Q: The target is a bacterial protein annotated as a predicted transcriptional regulator: MYFDQKEFGKRLKEIRMVHGLTQEKLAEELNISWDHLSKIERGARSCSIDLLIAISGYFGVSTDYLLTGKEMSKERNRILSVIRDLTEIAQSL

The starting binder is an antibody Fv: VH: QVQLQESGPGLVKPSETLSLTCTVSGGSISYYYSSWIRQPPGKGLEWIGYIFIGRIIKYNPSLKSRVTISVDTAKNQFSLNLNSVTAADTAVYYCARDTFLRISYPYYARIMDVWGQGTPVTVSS VL: DIVMTQSPLSLPVTPGEPASMSCRSSQSLLDIDGNRRLDWYLQKPGQSPQLLIYLGSNRFSGVSDRFSGSGSGTNFTLKISRVEAEDVGVYYCMQLSPSSATFGPGTKVDIK

Computed backbone of the complex, before any changes:
Amino acid sequence: MYFDQKEFGKRLKEIRMVHGLTQEKLAEELNISWDHLSKIERGARSCSIDLLIAISGYFGVSTDYLLTGKEMSKERNRILSVIRDLTEIAQSL
Amino acid sequence: QVQLQESGPGLVKPSETLSLTCTVSGGSISYYYSSWIRQPPGKGLEWIGYIFIGRIIKYNPSLKSRVTISVDTAKNQFSLNLNSVTAADTAVYYCARDTFLRISYPYYARIMDVWGQGTPVTVSS
Amino acid sequence: DIVMTQSPLSLPVTPGEPASMSCRSSQSLLDIDGNRRLDWYLQKPGQSPQLLIYLGSNRFSGVSDRFSGSGSGTNFTLKISRVEAEDVGVYYCMQLSPSSATFGPGTKVDIK
């Protein structure tokens, strides 16, 4: 699995447009320049980790979806979920 | 279990700056919205503003010209400064934190479920 | 700017009887995921506000099933099926959006 900068920009643009926001307005909300956001949405610039977290918290959308879309397999997700559950149980003992 | 505690002076003179700090224990303030709310005597709750990850900052338009909210992640604290106070700023001041609640992948809801106990502030000569 | 209103502002109640109050927003609170971004809080005398209902109708952890929330995009109702003395306080509705938070003026519930 790798970071696809173009697909990230597309997902961000789609989420922004569904919320009825212009690039300028979203850039203001995220405290970044309009130019920076425009380049991120086009895939011409990468998104920093801090900005990724801000986008996730602003829209209420998981960082996992933003980074990868819905490309994780059901079987991998089941395995990861079981591992997390077992870890939590072990930590509570 | 996360706990929030407001601290600061209970009495502030008119025209001075009200400064409050919220200390978070039992959890990190990173990756959560940190909010200030106030309640004048006998009145309702008024949202002052919130800050997220030191980047997303929003203020109530009626207070925007006088208010600053900031975060100190090293101390696990966030702060409120309200400039040029008057008697109208007399209130109980609450800090609060949003929890992100998973509803259905990939969406989360924000709920303001953790509140401090509140600290009374009087603005008086 | 979202304006929140509540009615009634004062609601005298009799223990054991039902109670109902409403909240209205100036804009739809329906989100893209189909959820209603409207929360209800109770502030008991001398206490901090506590969350009762989130997303229009979901009871928060530990909240009695006597409380129920309902409503559509701009018009919301909180009901108490049987009022108890511990229900006294001020009930606030609140919208929480990516850009702002707004409380309603509150409904003060008191024993008659």
């Amino acid at each position: 699995m790798y970071f696809d900068q173009k697909e990230f920009g597309k997902r961000l643009k789609e989420i922004r447009m569904v919320h009825g926001l212009t690039q300028e307005k979203l850039a203001e909300e995220l405290n970044i320049s309009w130019d920076h956001l425009s380049k991120i949405e086009r895939g011409a610039r990468s998104c920093s980790i801090d900005l990724l977290i801000a986008i996730s918290g602003y829209f209420g959308v998981s960082t996992d979806y933003l980074l990868t879309g819905k490309e994780m397999s059901k079987e991998r997700n089941r395995i990861l979920s079981v591992i997390r559950d077992l870890t939590e149980i072990a930590q509570s003992l | 279990q996360v706990q929030l505690q407001e601290s600061g002076p209970g009495l502030v003179k008119p025209s001075e700056t009200l400064s409050l700090t919220c200390t978070v224990s039992g959890g990190s303030i990173s990756y959560y919205y940190s909010s200030w709310i106030r309640q004048p005597p006998g009145k309702g709750l008024e949202w002052i503003g919130y800050i997220f990850i030191g980047r997303i900052i929003k203020y109530n338009p009626s207070l925007k010209s006088r208010v600053t909210i900031s975060v100190d992640t090293a101390k696990n604290q966030f702060s409120l400064n309200l400039n040029s106070v008057t008697a109208a700023d007399t209130a109980v001041y609450y800090c609060a934190r949003d929890t992100f609640l998973r509803i259905s992948y990939p969406y989360y809801a924000r709920i303001m479920d953790v509140w401090g106990q509140g600290t009374p502030v009087t603005v008086s000569s | 700017d979202i304006v929140m209103t509540q009615s009634p502002l004062s609601l005298p109640v009799t223990p054991g009887e039902p109670a109902s109050m409403s909240c209205r927003s100036s804009q739809s609170l329906l989100d893209i995921d189909g959820n209603r971004r409207l929360d209800w809080y109770l502030q008991k005398p001398g206490q901090s506000p506590q969350l009762l209902i989130y997303l229009g109708s979901n009871r928060f952890s530990g909240v009695s099933d006597r409380f129920s929330g309902s409503g559509s995009g701009t018009n919301f109702t909180l009901k108490i099926s049987r009022v108890e003395a511990e229900d006294v306080g001020v009930y606030y509705c609140m919208q929480l959006s990516p850009s702002s938070a707004t409380f309603g003026p509150g409904t003060k519930v008191d024993i008659k």

How does it sit?

A: The structures and binding effects here are all computed, not measured. Binder residues carry H: or L: for heavy or light chain, target residues have no prefix, and numbering is sequential along each chain.

H:Y31, H:Y33, H:F52, H:I53 and H:I56 cover a helical face comprising I53, A54, G57 and Y58. H:P106 and H:Y108 hydrogen-bond, backbone to backbone, with loop residues S62 and G60. H:K58 forms a salt bridge with E29, and L:I32 rests against V18 and H19.

Q: What does H:R55I/H:I56L do in CDR-H2?

A: It outperforms the start in silico and becomes the reference, on which mutants are built and judged. H:R55 lies against L30 and L51; isoleucine instead meets D50 and A54, with a backbone hydrogen bond to N31. H:L56 keeps L30, A54 and Y58. Compact hydrocarbon may suit this largely nonpolar patch better than arginine.

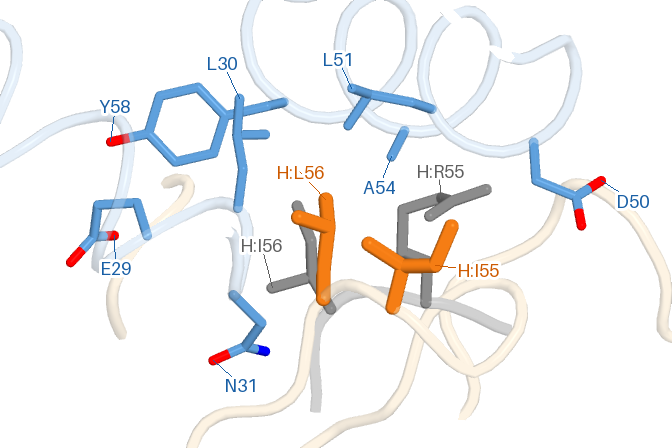
H:R55I/H:I56L near L30, A54 and Y58, with old side chains gray, new ones orange and target residues blue. Each close-up shows one of several predicted models, with close polar atoms joined by dashes; only those that persist from model to model count as bonds in the text.

Q: And H:I57G/H:Y107T/L:D33E?

A: It is predicted to bind far worse. In the reference, H:Y107 leans on V61, H:I57 grazes N31 and L:D33 has no stable partner. The mutant cannot be placed reliably, so lost aromatic packing is only a possible cause.

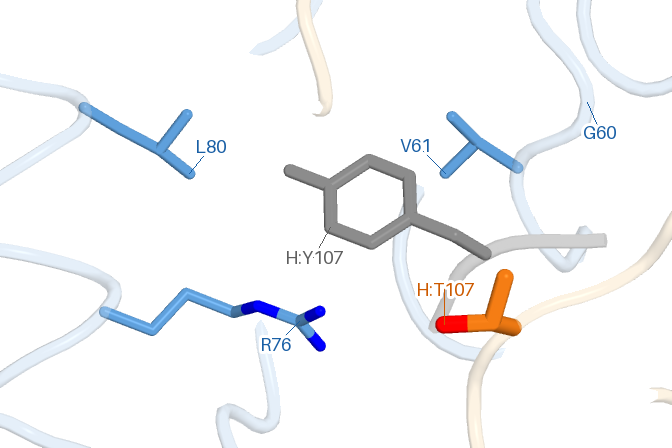
H:Y107T overlaid on the reference pose, near G60 and V61.

Q: What about H:Y33F/L:I32V/L:S99R?

A: Predicted to bind better, this becomes the reference. H:F33 stays on G57 without tyrosine's hydrogen bond to its backbone. L:V32 touches V18 and regains H19, while L:R99 brushes L21, E29 and Y58. H:Y105 also settles against Y65. No swap can be credited alone.

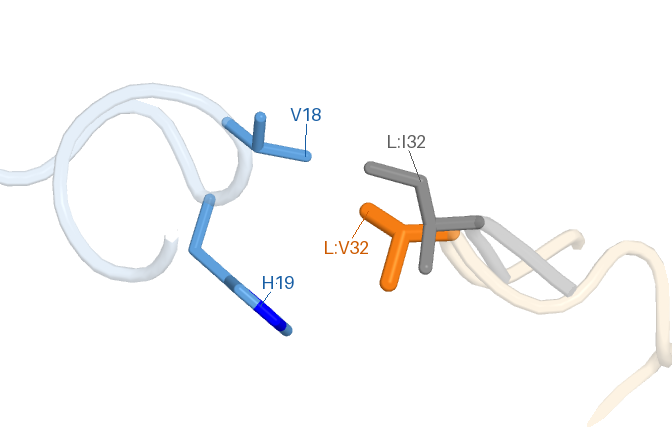
L:I32V beside V18 and H19, with the old binder overlaid on the new pose.

Q: How does H:F100Y/L:V32F fare?

A: It underperforms in silico. H:Y100 loses the G57 contact, and H:Y105 slips off Y65. L:F32 reaches the same V18 and H19 as valine, so its bulk adds no partner.

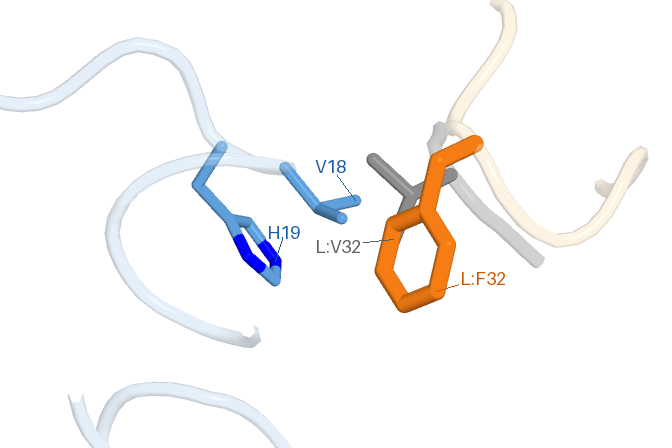
L:V32F beside V18 and H19.

Q: And H:Y31L/H:S34L/H:Y105F/H:Y108F?

A: This mutant outperforms the reference in silico and replaces it. In CDR-H3, H:F105 trades a hydrogen bond to the K70 backbone for packing there, keeping Y65 and E71. H:F108 retains its backbone bond and adds packing against G60 and V61. H:L31 still meets I53, and H:L34 has no stable contact. Elsewhere, H:K58 gains a bond to the E29 backbone while H:F100 leaves G57. Closer packing on the target's loops may contribute.

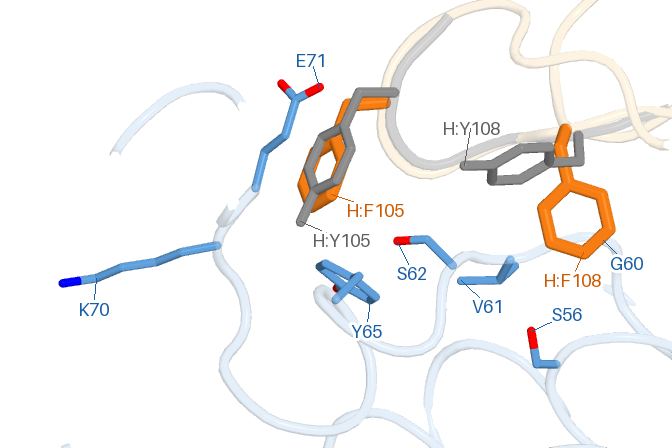
H:Y105F/H:Y108F among G60, V61, Y65 and K70.

Q: What happens with H:F108V/L:P98Y?

A: It underperforms heavily in silico. H:V108 keeps the G60 bond but loses V61 and S62, suggesting that valine is too short. L:Y98 adds H19 to its Y58 contact, and H:K58 loses its bond to the E29 backbone.

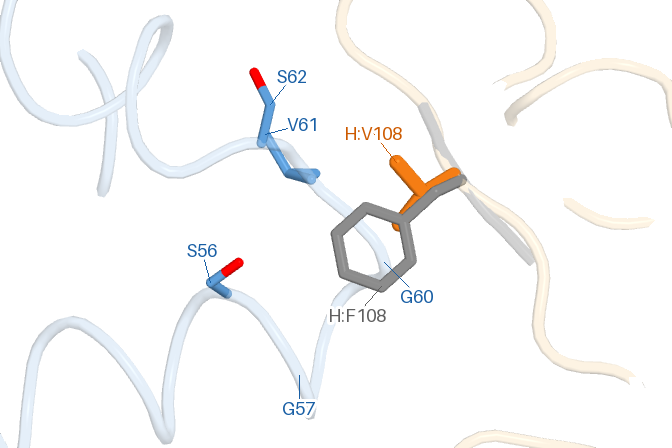
H:F108V near G60, V61 and S62.

Q: And H:L56P/H:Y107F/L:R99K?

A: Predicted binding is far worse. The original residues touch L30, A54, Y58, V61 and E29, but no dependable pose emerges for their replacements. Proline may distort CDR-H2.

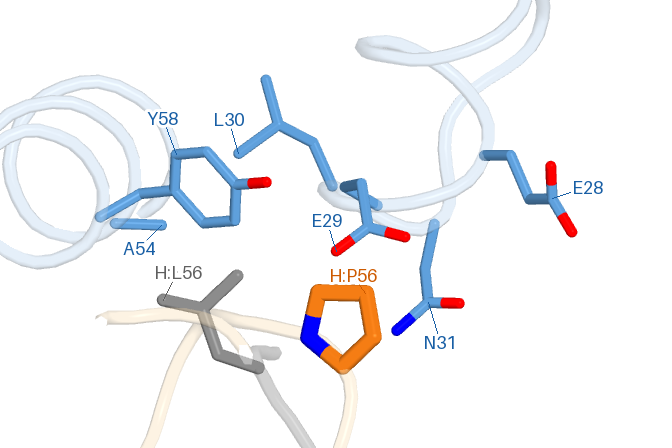
H:L56P overlaid on the reference pose, near L30, A54 and Y58.

Q: What of H:L56F/H:F105L?

A: This too is predicted to bind far worse, and its placement is uncertain. Phenylalanine might crowd the space between L30, A54 and Y58, while leucine might cover Y65 less fully than a ring.

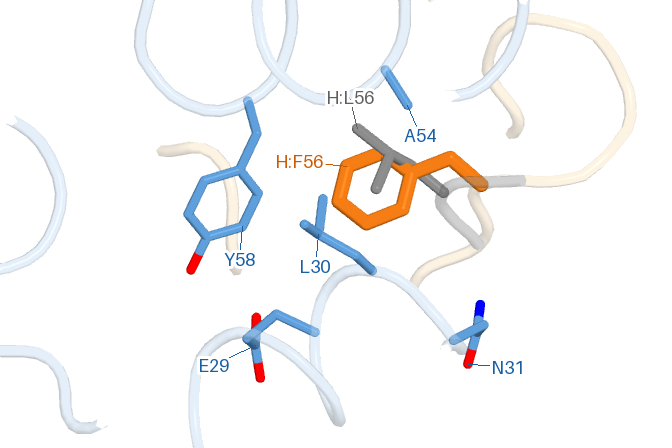
H:L56F overlaid on the reference pose, near L30, A54 and Y58.

Q: How about H:I53Y/H:I57V/H:R102N?

A: It ties in silico, so the reference stays. H:Y53 keeps I53 and trades A54 for packing and a hydrogen bond with D50. H:V57 and H:N102 have no stable contacts. H:F52 loses A54 and H:K58 its bond to the E29 backbone, perhaps offsetting the gain.

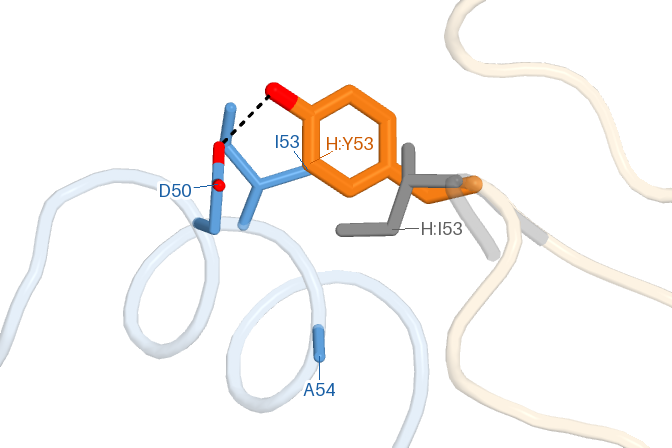
H:I53Y beside D50, I53 and A54.

Q: And H:I29V/H:F33Y?

A: In silico, it underperforms by a wide margin. H:Y33 recovers its bond to the G57 backbone and H:F100 returns to G57, but H:L31 loses I53. H:V29 has no stable target contact and might alter CDR-H1 from within. An added hydrogen bond does not guarantee improvement.

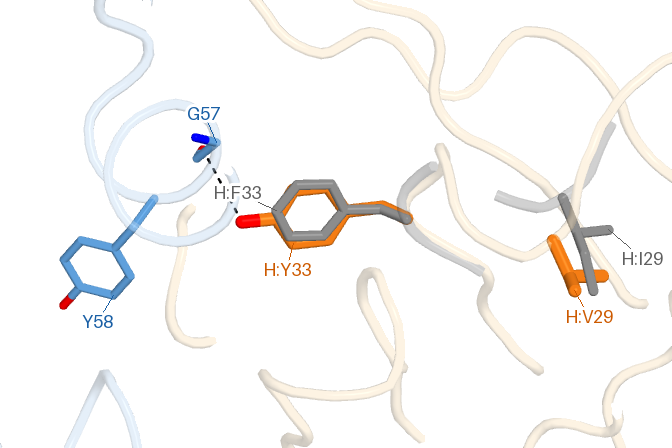
H:I29V/H:F33Y with G57 and Y58, the old binder overlaid on the new pose.

Q: What does H:F105T/H:Y107T/H:F108Q/L:V32L do?

A: It is predicted to bind far worse. H:T105 leaves Y65 and K70, touching only E71 and M72. H:T107 loses V61, and H:Q108 retains just the backbone bond. L:L32 keeps valine's partners, so removing the CDR-H3 rings is the likelier cause.

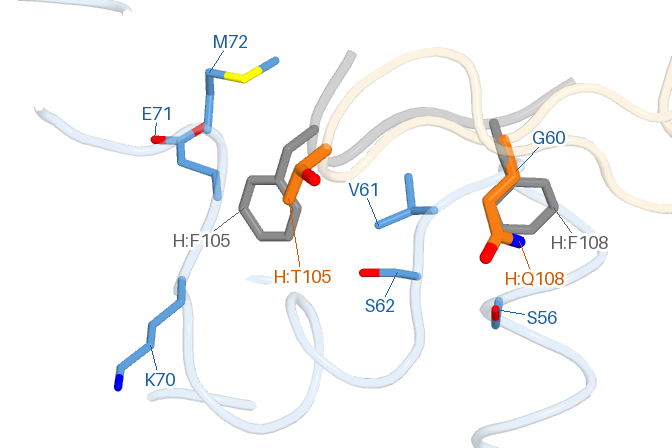
H:F105T/H:F108Q near G60, S62, E71 and M72.

Q: And H:F33S/H:F105Y?

A: It underperforms sharply in silico and yields no trustworthy pose. Serine removes the ring covering G57, while tyrosine only adds a hydroxyl to the ring on Y65, making H:F33S the stronger suspect.

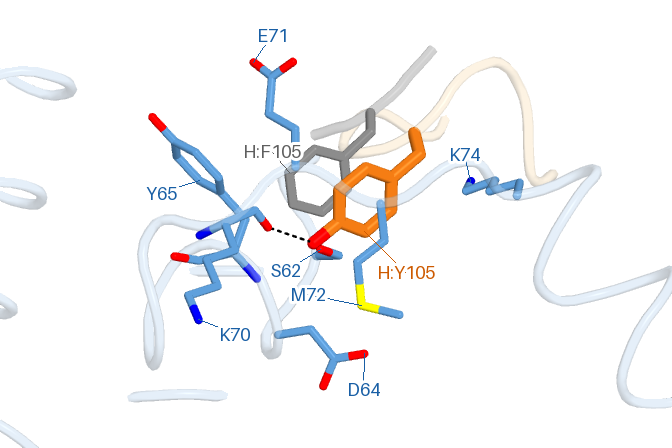
H:F105Y near D64, Y65 and E71.

Q: What about H:F105Y/L:R99S?

A: Predicted binding is about the same, and the reference stands. H:Y105 keeps Y65, exchanges K70 and E71 for M72, and hydrogen-bonds to D64. L:S99 only grazes E29, where arginine packs. Tyrosine seems tolerated, which further implicates H:F33S in the previous mutant.

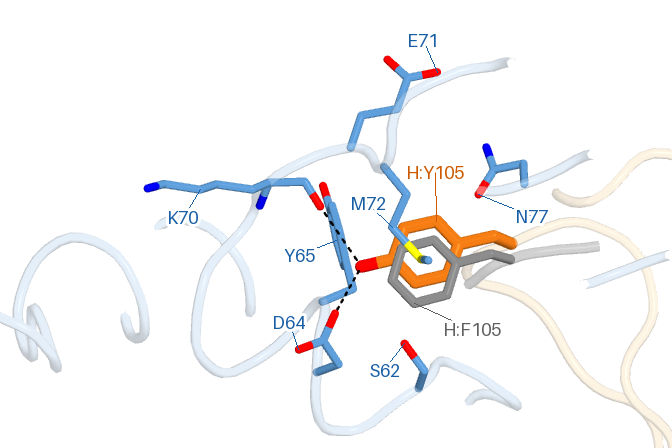
H:F105Y near D64, Y65 and M72, with the old binder overlaid on the new pose.

Q: And H:L56Y/L:V32Y?

A: This pair is predicted to bind far worse. Large rings replace the leucine against L30, A54 and Y58 and the valine against V18 and H19. Crowding is plausible, but there is no reliable pose to confirm it.

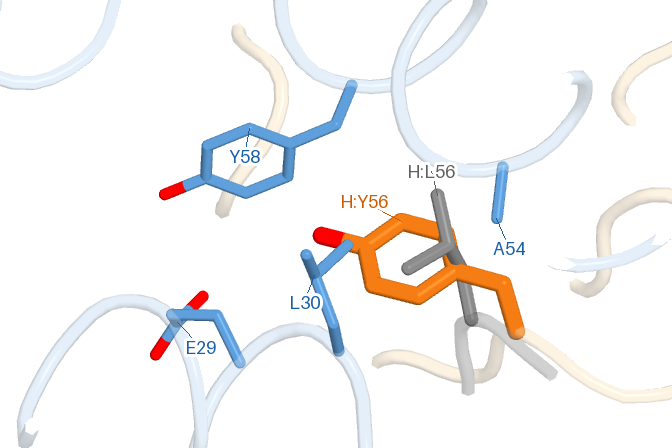
H:L56Y near L30, A54 and Y58.

Q: How does H:I55T/H:F105W compare?

A: It comes out level in silico and is not kept. H:W105 adds packing against D64 and G69 and hydrogen bonds to S62 and D64. However, H:T55 gives up D50 and A54, and H:L56 loses L30 and A54. The effects may cancel.

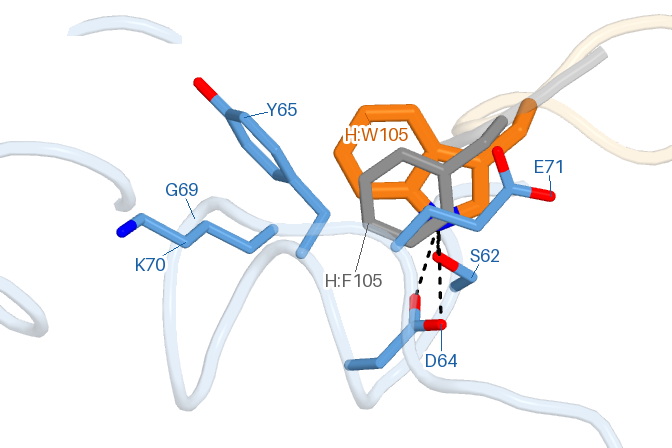
H:F105W near S62, D64 and Y65, with the old binder overlaid on the new pose.

Q: And H:I103L/H:A109T?

A: It is predicted to bind better and becomes the reference. Neither CDR-H3 position touches the target consistently, before or after, so contacts do not explain the gain.

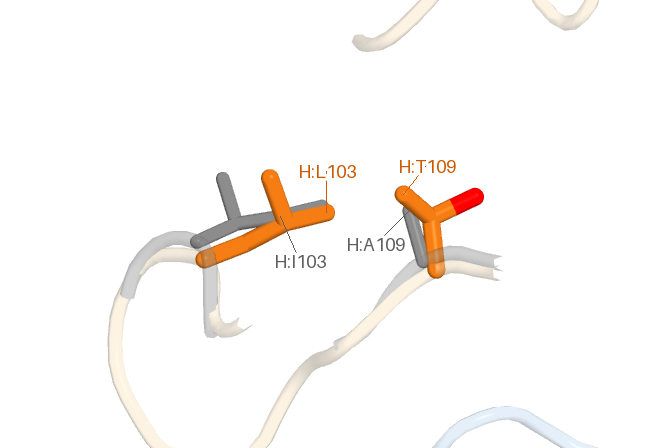
H:I103L/H:A109T, with no target residue close enough to show.

Q: Which design is best overall?

A: That latest reference: VH: QVQLQESGPGLVKPSETLSLTCTVSGGSISLYFLSWIRQPPGKGLEWIGYIFIGILIKYNPSLKSRVTISVDTAKNQFSLNLNSVTAADTAVYYCARDTFLRLSFPYFTRIMDVWGQGTPVTVSS VL: DIVMTQSPLSLPVTPGEPASMSCRSSQSLLDVDGNRRLDWYLQKPGQSPQLLIYLGSNRFSGVSDRFSGSGSGTNFTLKISRVEAEDVGVYYCMQLSPRSATFGPGTKVDIK

It carries H:Y31L/H:Y33F/H:S34L/H:R55I/H:I56L/H:I103L/H:Y105F/H:Y108F/H:A109T and L:I32V/L:S99R. It is predicted to bind far better than the start, with moderate confidence in the modelled interface.

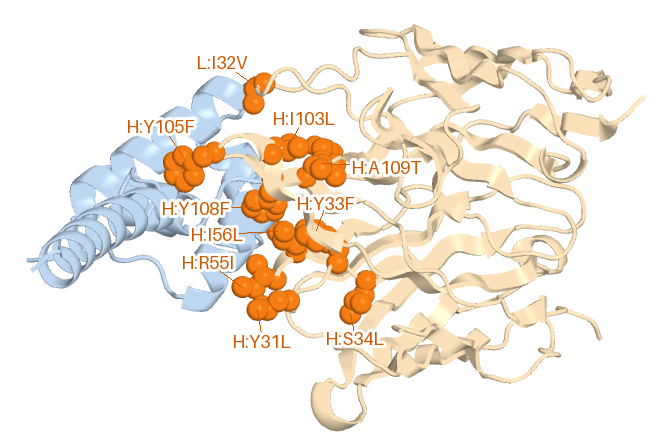
The final complex, with the target pale blue, the binder pale orange and changed side chains as orange spheres.

Q: What does this target want from a binder?

A: The predictions favor nonpolar cover for the helical face: H:L31 and H:F52 on I53, H:F33 on G57, H:I53 and H:I55 on A54, and H:L56 between L30, A54 and Y58. They also favor backbone pairing through H:P106 and H:F108, supported by aromatic rings at H:105, H:107 and H:108. Phenylalanine, tyrosine and tryptophan all appear workable at H:105. At the edges, H:K58 pairs with E29, and a small aliphatic residue at L:32 suffices for V18 and H19.

They disfavor mutants with proline or rings at H:56, rings at L:32, serine at H:33, or nonaromatic replacements for those CDR-H3 rings. Every mutant combines swaps, so each single-position preference remains an inference.